# Fitting a nanobody to a phage tail assembly protein

A phenylalanine sits among acidic and aliphatic residues on the helices of our target, a phage tail assembly protein from Roseobacteraceae. The binder is a nanobody, whose variable loops are CDR1, CDR2 and CDR3. All structures and effects below come from computation rather than measurement.

Target: MNIERTKTFELKFPITHKGEEIKSLTLRRAKMSDVKKITSAKEEDMFDAILQAIADLAGKPLELMDEIDPEDYKPMLDWGQEMLGKFSAN

Starting nanobody: QVQLQESGGGLVQAGGSLRLSCAASGRTVSTYAMGWFRQAPGKEREFVATVDWSGSLIVYADFVKGRFTLSRDNAKNMVYLQMNSLKPEDTAVYYCGAREGIYGVGRVDSVDYWGQGTQVTVSS

Backbone model:
């Protein structure tokens, strides 16, 4: 069975973090422990919980996420949302 | 450097609807998370709904339970809050808030820019 366990996202706008240029990020698939961190967060903290979860999937510190161009963040967010489940409720 | 102006408030009967607008001006407001908060007399300001810069990620406070719908139009630098099935307990001043970056804007102390507020009054 060929199930993708990780996904690599190329950055249109590479970043430099602690002196090293980063041109891509590789995200692992979410585990239930990642999902539980999201579902246990208060609504007012939900965005930051999702951002932390994406950082965890990438194996990167949260402050690196601050350096990522929003256009490069969007595909990672979309991929992560599918794995972590919906968190928007209309 | 970023200015926010709410509009659309008013007096409405319980069960009615209102649509709030937040007009944003200033540099690159399209890269900001935007949110709605409200403050009733004698109470602290509280989170209502928030949307990321792209419009894809939206989070609502539990107490609006599908009655409110948040949307954004980056071409017009507008954020809207459609409020349906309004209750007297929804009476408050509604504030638009903005936070730069990909972070959420659900905490009052995380807001970088506030609007002046628009009064919503729901009569029984």
């Amino acid at each position: 069975m060929n199930i993708e366990r990780t996904k690599t996202f190329e950055l249109k706008f590479p970043i430099t973090h602690k002196g090293e240029e980063i041109k891509s990020l590789t995200l692992r698939r979410a585990k239930m422990s990642d999902v539980k961190k999201i579902t246990s967060a208060k609504e007012e903290d939900m965005f930051d919980a999702i951002l932390q979860a994406i950082a965890d999937l990438a194996g990167k510190p949260l402050e690196l996420m601050d350096e990522i161009d929003p256009e490069d963040y969007k595909p990672m967010l979309d991929w992560g949302q599918e794995m972590l489940g919906k968190f928007s409720a209309n | 450097q970023v200015q926010l102006q709410e509009s659309g408030g008013g007096l409405v009967q319980a069960g009615g609807s209102l649509r709030l607008s937040c007009a944003a001006s200033g540099r690159t407001v399209s890269t900001y998370a935007m949110g709605w908060f409200r403050q009733a007399p004698g109470k602290e300001r509280e989170f209502v709904a928030t949307v990321d810069w792209s419009g894809s990620l939206i989070v609502y406070a539990d107490f609006v339970k599908g009655r409110f719908t948040l949307s954004r139009d980056n071409a017009k630098n507008m954020v809207y809050l459609q409020m349906n099935s309004l209750k007297p307990e929804d009476t408050a001043v509604y504030y638009c808030g903005a936070r730069e970056g990909i972070y959420g804007v659900g905490r009052v102390d995380s807001v970088d820019y506030w609007g002046q507020g628009t009064q919503v009054t729901v009569s029984s």

Numbering is sequential along each chain, not by an antibody scheme. Residues are the binder's unless labelled as the target's.

## 1. S30Y and W53R

The S30Y/W53R form of the binder is predicted to grip the target more tightly than the start, which has no reliable placement. R53 in CDR2 forms a salt bridge with target D66, while Y30 in CDR1 finds no lasting partner. The charge pair is a plausible cause, though neither mutation is tested alone. Both carry forward in the running best.

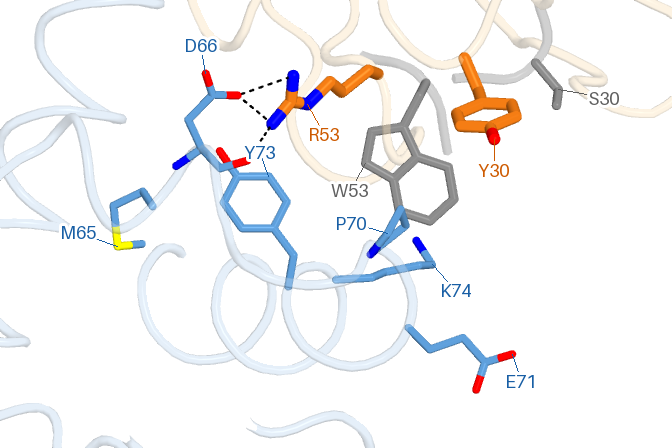
W53R and S30Y near target D66 and P70, with old side chains gray, new ones orange and target residues blue. In every panel, a dashed line is a polar contact in that particular model; only those that persist from model to model count as bonds in the text.

## 2. D52E and I102V

Introduced into the running best, D52E and I102V produce a loss in predicted binding. D52 in CDR2 lies against target F47, and I102 in CDR3 against target L51, L62 and D66. Lengthening one and shortening the other may spoil the fit, but the variant cannot be placed reliably.

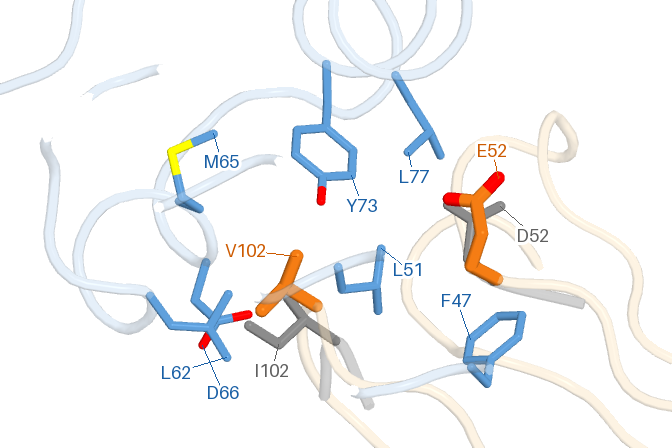
I102V and D52E with target F47, L51, L62 and D66.

## 3. G55V and G104R

With G55V and G104R, the modelled association seems to deteriorate sharply. G55 in CDR2 grazes target K74, and the backbone of G104 in CDR3 hydrogen-bonds to target D48. The variant has no settled position, perhaps because these loops need glycine's small size or backbone freedom.

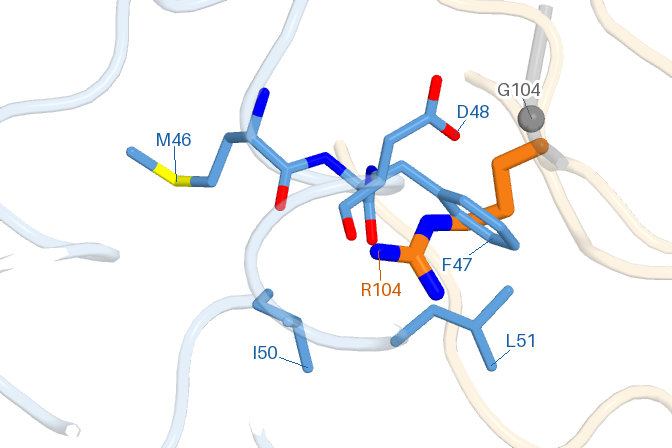
G104R laid onto the earlier design's pose, near target F47 and D48.

## 4. S56R and I102T

The sequence containing S56R and I102T is predicted to bind more loosely, with an uncertain placement. S56 in CDR2 rests on target L77 and hydrogen-bonds to target D78 and Q81. Arginine may be too long for that niche, while threonine brings a hydroxyl to the largely hydrophobic surroundings of I102.

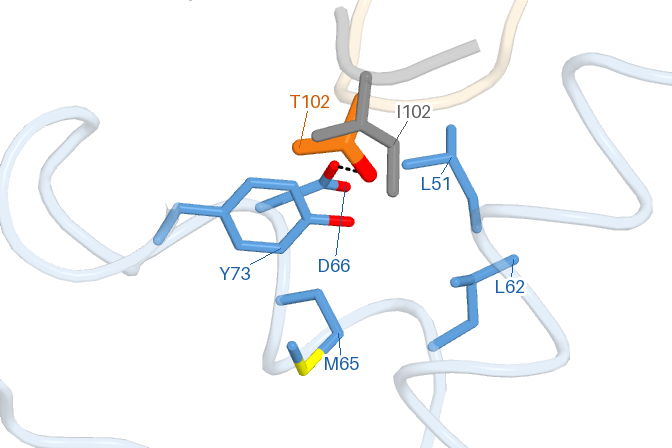
I102T with target L51, L62, M65 and D66.

## 5. D52N and G104D

Once the D52N/G104D variant is considered, binding is expected to decrease greatly, and no dependable complex emerges. Asparagine removes the charge of D52 beside target F47. Aspartate puts an acid where G104 meets target D48, so repulsion is a reasonable suspicion.

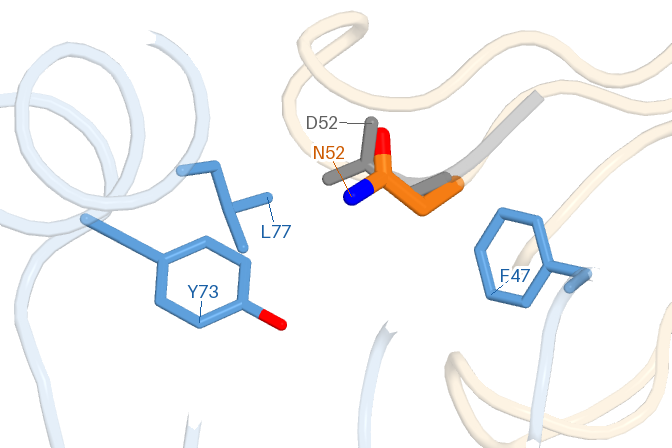
D52N laid onto the earlier design's pose, near target F47, Y73 and L77.

## 6. R99N and R107H

If we introduce R99N and R107H, we see much looser predicted binding. In CDR3, R99 forms a salt bridge with target D48, while R107 forms one with target D45 and leans on target E44. The shorter, largely neutral replacements probably cannot hold this acidic stretch, and the binder's position becomes uncertain.

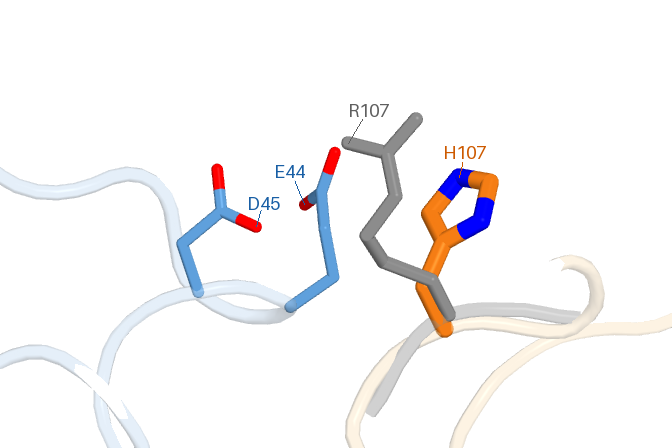
R107H laid onto the earlier design's pose, near target E44 and D45.

## 7. D52N and R107D

The D52N/R107D form is predicted to grip far less tightly and has no trustworthy placement. R107D turns the partner of target D45 into a like charge. That seems unfavorable, but D52N also appears in design 5 and could contribute to both losses.

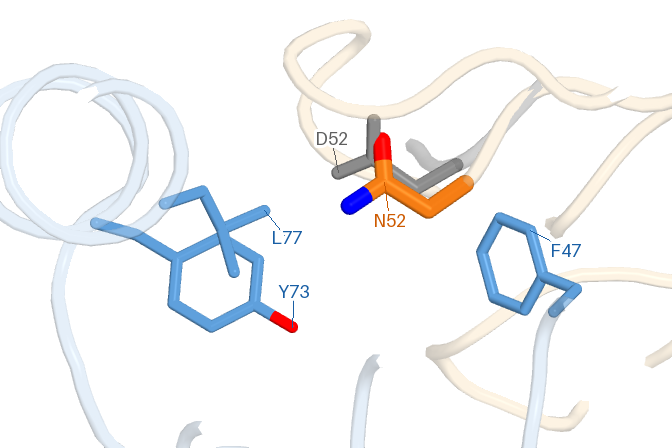
D52N laid onto the earlier design's pose, beside target F47 and Y73.

## 8. L57H and I58H

Introduced into the running best, L57H and I58H produce a large loss in computed binding. In CDR2, L57 nestles against target F47, I50 and Q81, whereas I58 has no consistent contact. A polar ring probably suits this mostly hydrophobic patch poorly, although the variant's placement is too uncertain to show it.

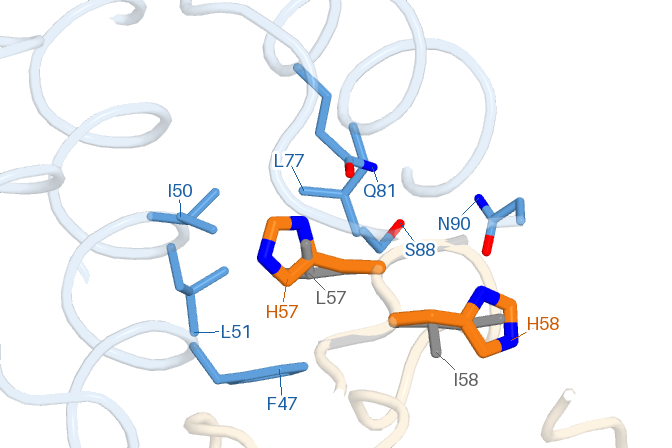
L57H and I58H laid onto the earlier design's pose, near target F47, I50 and Q81.

## 9. V51M and L57W

With V51M and L57W, the modelled association seems to deteriorate, leaving no clear docking position. V51 in CDR2 only brushes target F47. Both replacements are hydrophobic but larger, suggesting that shape matters here as well as greasiness.

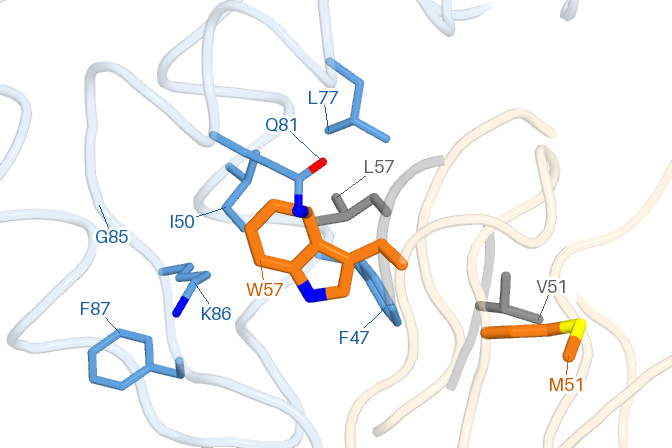
L57W and V51M with target F47, I50 and Q81.

## 10. R53W and S56G

The sequence containing R53W and S56G is predicted to bind more loosely and cannot be docked with confidence. Restoring tryptophan forfeits the salt bridge to target D66, and glycine lacks the hydroxyl that bonds to target D78. Either could explain the loss.

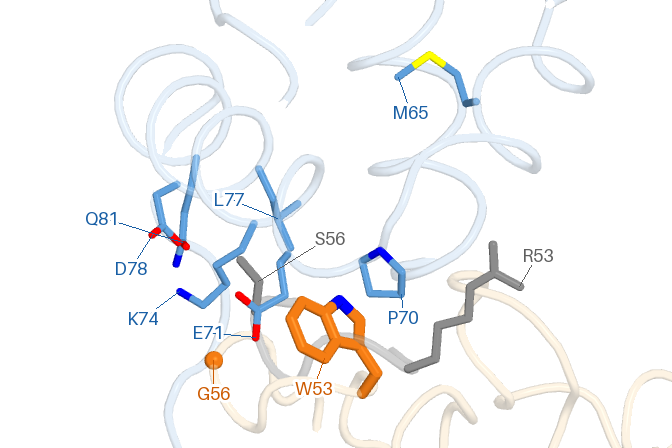
R53W and S56G with target P70, K74, D78 and Q81.

## 11. A33T and R53Y

Once the A33T/R53Y variant is considered, binding is expected to increase greatly. T33 in CDR1 reaches target F47, where alanine had no stable contact. Y53 gives up the salt bridge to target D66, instead lying against target P70 and Y73 and hydrogen-bonding to that proline's backbone. I102 loses touch with target L62.

Close packing apparently outweighs the lost contacts, though we cannot divide the credit between the mutations. Both join the running best.

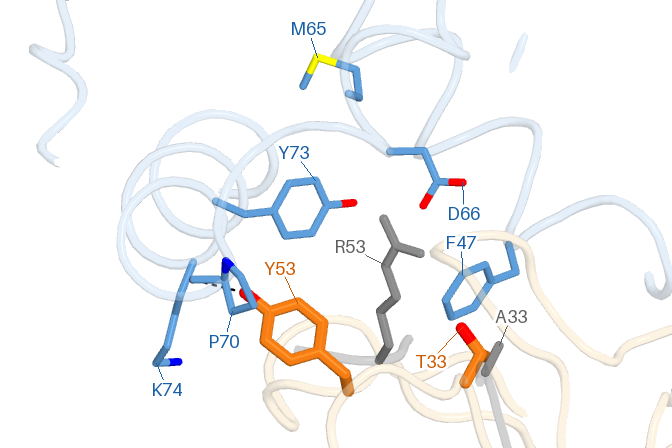
R53Y and A33T with target F47, D66, P70 and Y73.

## 12. S54T and Y103K

If we introduce S54T and Y103K, we see tighter predicted binding. T54 in CDR2 keeps serine's contact with target K74. K103 in CDR3 stays against target D48 but drops tyrosine's contact with target L62. Its positive charge may suit the acidic surface, although no salt bridge appears.

S56 gains a hydrogen bond to target Q81 and loses one to target K74, while Y53 parts from target Y73 and L57 from target L51. These shifts do not clearly explain the gain. Both mutations enter the running best.

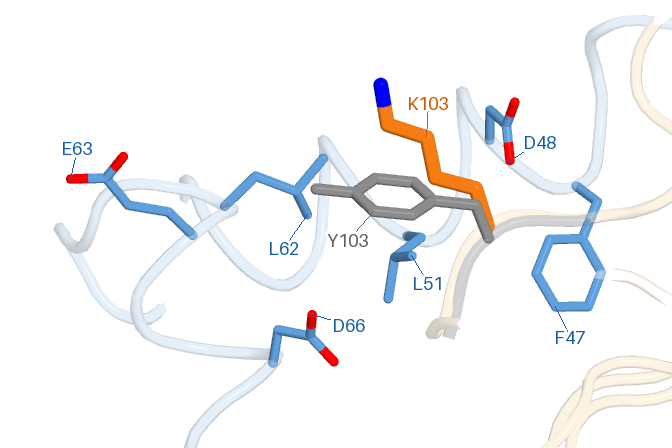
Y103K with target D48, L62, E63 and D66.

## 13. Y53W and S56G

The Y53W/S56G form is predicted to grip far less tightly, without a reliable placement. A bulkier ring replaces the tyrosine on target P70, and glycine removes the side chain that bonds to target D78 and Q81. As in design 10, the effects of W53 and G56 cannot be separated.

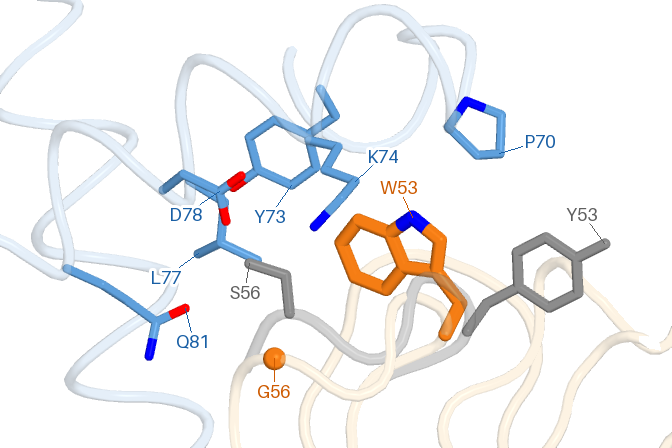
S56G and Y53W with target P70, D78 and Q81.

## 14. G101V and G104H

Introduced into the running best, G101V and G104H produce a steep loss in predicted binding and an unresolved complex. G101 in CDR3 skims target D66, and G104 supplies the backbone bond to target D48. Basic, acidic and aromatic replacements of G104 have now all accompanied large losses, hinting at a lack of room.

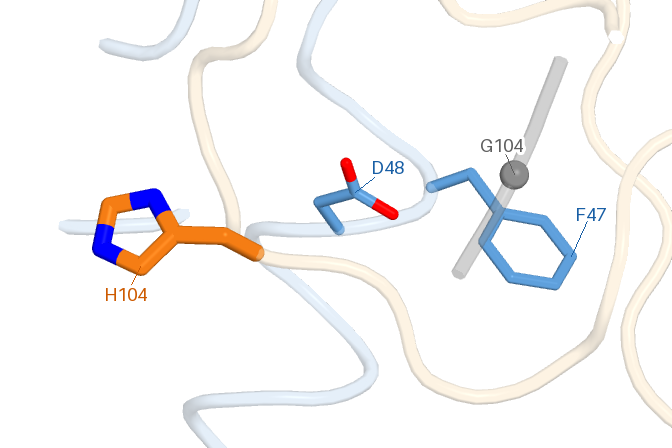
G104H laid onto the earlier design's pose, beside target F47 and D48.

## 15. T33P and D52Q

With T33P and D52Q, the modelled association seems to deteriorate severely, and the placement is doubtful. Both original residues touch target F47. Proline may distort CDR1, while glutamine, longer than aspartate and uncharged, may fit poorly beside the ring.

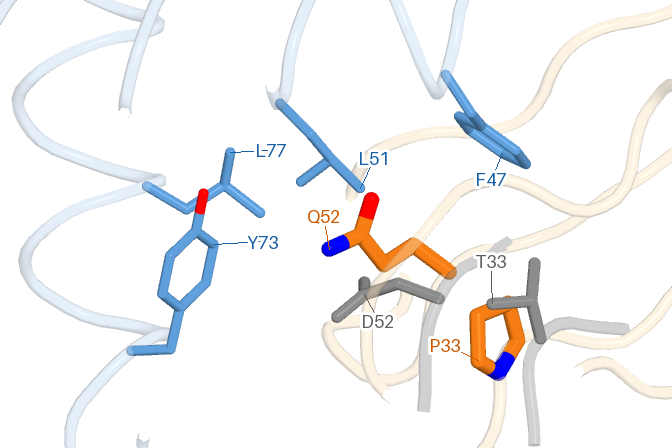
D52Q and T33P with target F47, L51 and Y73.

## 16. V51I and L57H

The sequence containing V51I and L57H is predicted to bind much more loosely, in no well-defined position. V51I is a modest change at the edge of target F47. L57H recurs from design 8, so lost leucine packing against target F47 and I50 is the likelier cause.

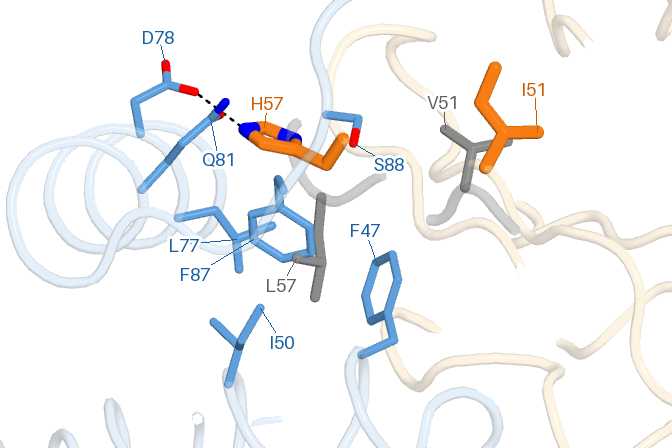
L57H and V51I with target F47, I50 and Q81.

## 17. S56G and K103R

Once the S56G/K103R variant is considered, binding is expected to decrease greatly. G56 keeps the backbone hydrogen bond to target Q81 but loses serine's other bonds to target D78 and Q81 and its contact with target L77. R103 touches target D48 as lysine does, and I102 gains a backbone bond to target D66. The contacts point toward the missing serine, without clearing R103.

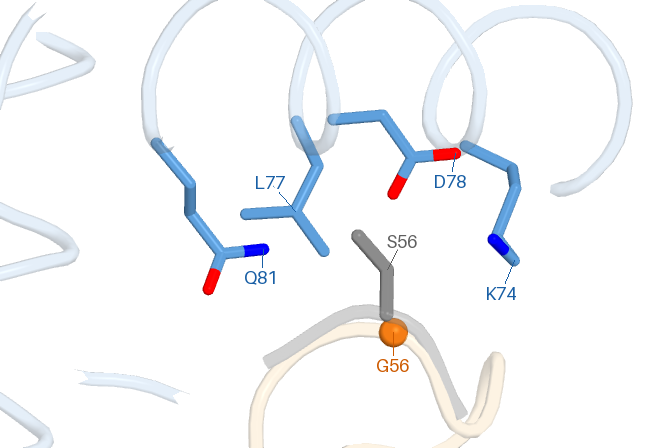
S56G with target K74, L77, D78 and Q81.

## 18. T54Y and I58Y

If we introduce T54Y and I58Y, we see much looser predicted binding. Y54 keeps the contact with target K74 and reaches target P70, while Y58, like isoleucine, only grazes target Q81. However, Y53 leaves target P70, and S56 loses a hydrogen bond to target Q81. The added bulk may displace better-placed neighbors.

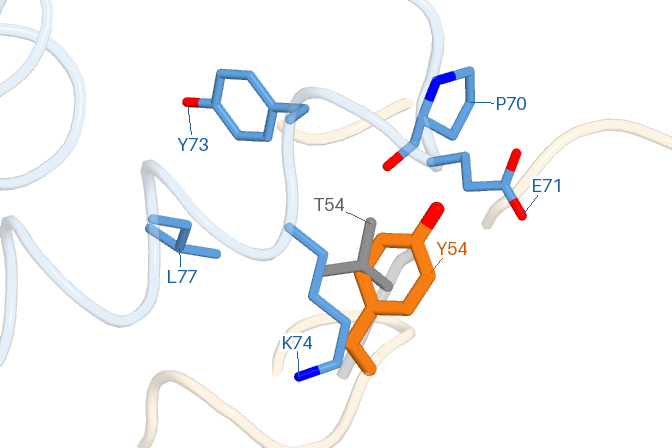
T54Y with target P70, Y73 and K74.

## What this target wants

The best overall is design 12, carrying S30Y, A33T, W53Y, S54T and Y103K. It is predicted to bind far better than the start, with moderate confidence in its interface.

Final nanobody: QVQLQESGGGLVQAGGSLRLSCAASGRTVYTYTMGWFRQAPGKEREFVATVDYTGSLIVYADFVKGRFTLSRDNAKNMVYLQMNSLKPEDTAVYYCGAREGIKGVGRVDSVDYWGQGTQVTVSS

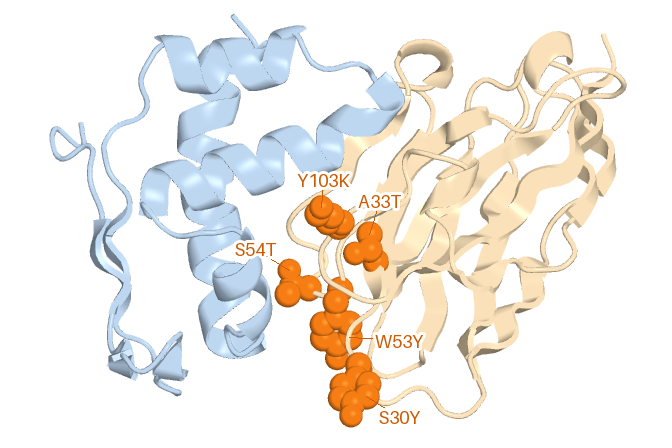
The final complex, with the target pale blue, the binder pale orange and side chains that differ from the start as orange spheres.

Since mutations come in pairs, individual preferences are inferences. The predictions favor surrounding target F47 with compact side chains: T33, T50, D52, L57 and V59. They also favor isoleucine at 102 against target L51 and M65, tyrosine at 53 on target P70, and a small residue at 54 beside target K74.

On the polar side, they favor serine at 56 for hydrogen bonds to target D78 and Q81. The acidic stretch of target E44, D45 and D48 suits arginines at 99 and 107, lysine at 103, and glycine at 104 with its backbone bond.

The predictions argue against stripping those charges, adding acids near that stretch, replacing the loop glycines, putting rings at 54 or 57, or changing D52 or S56.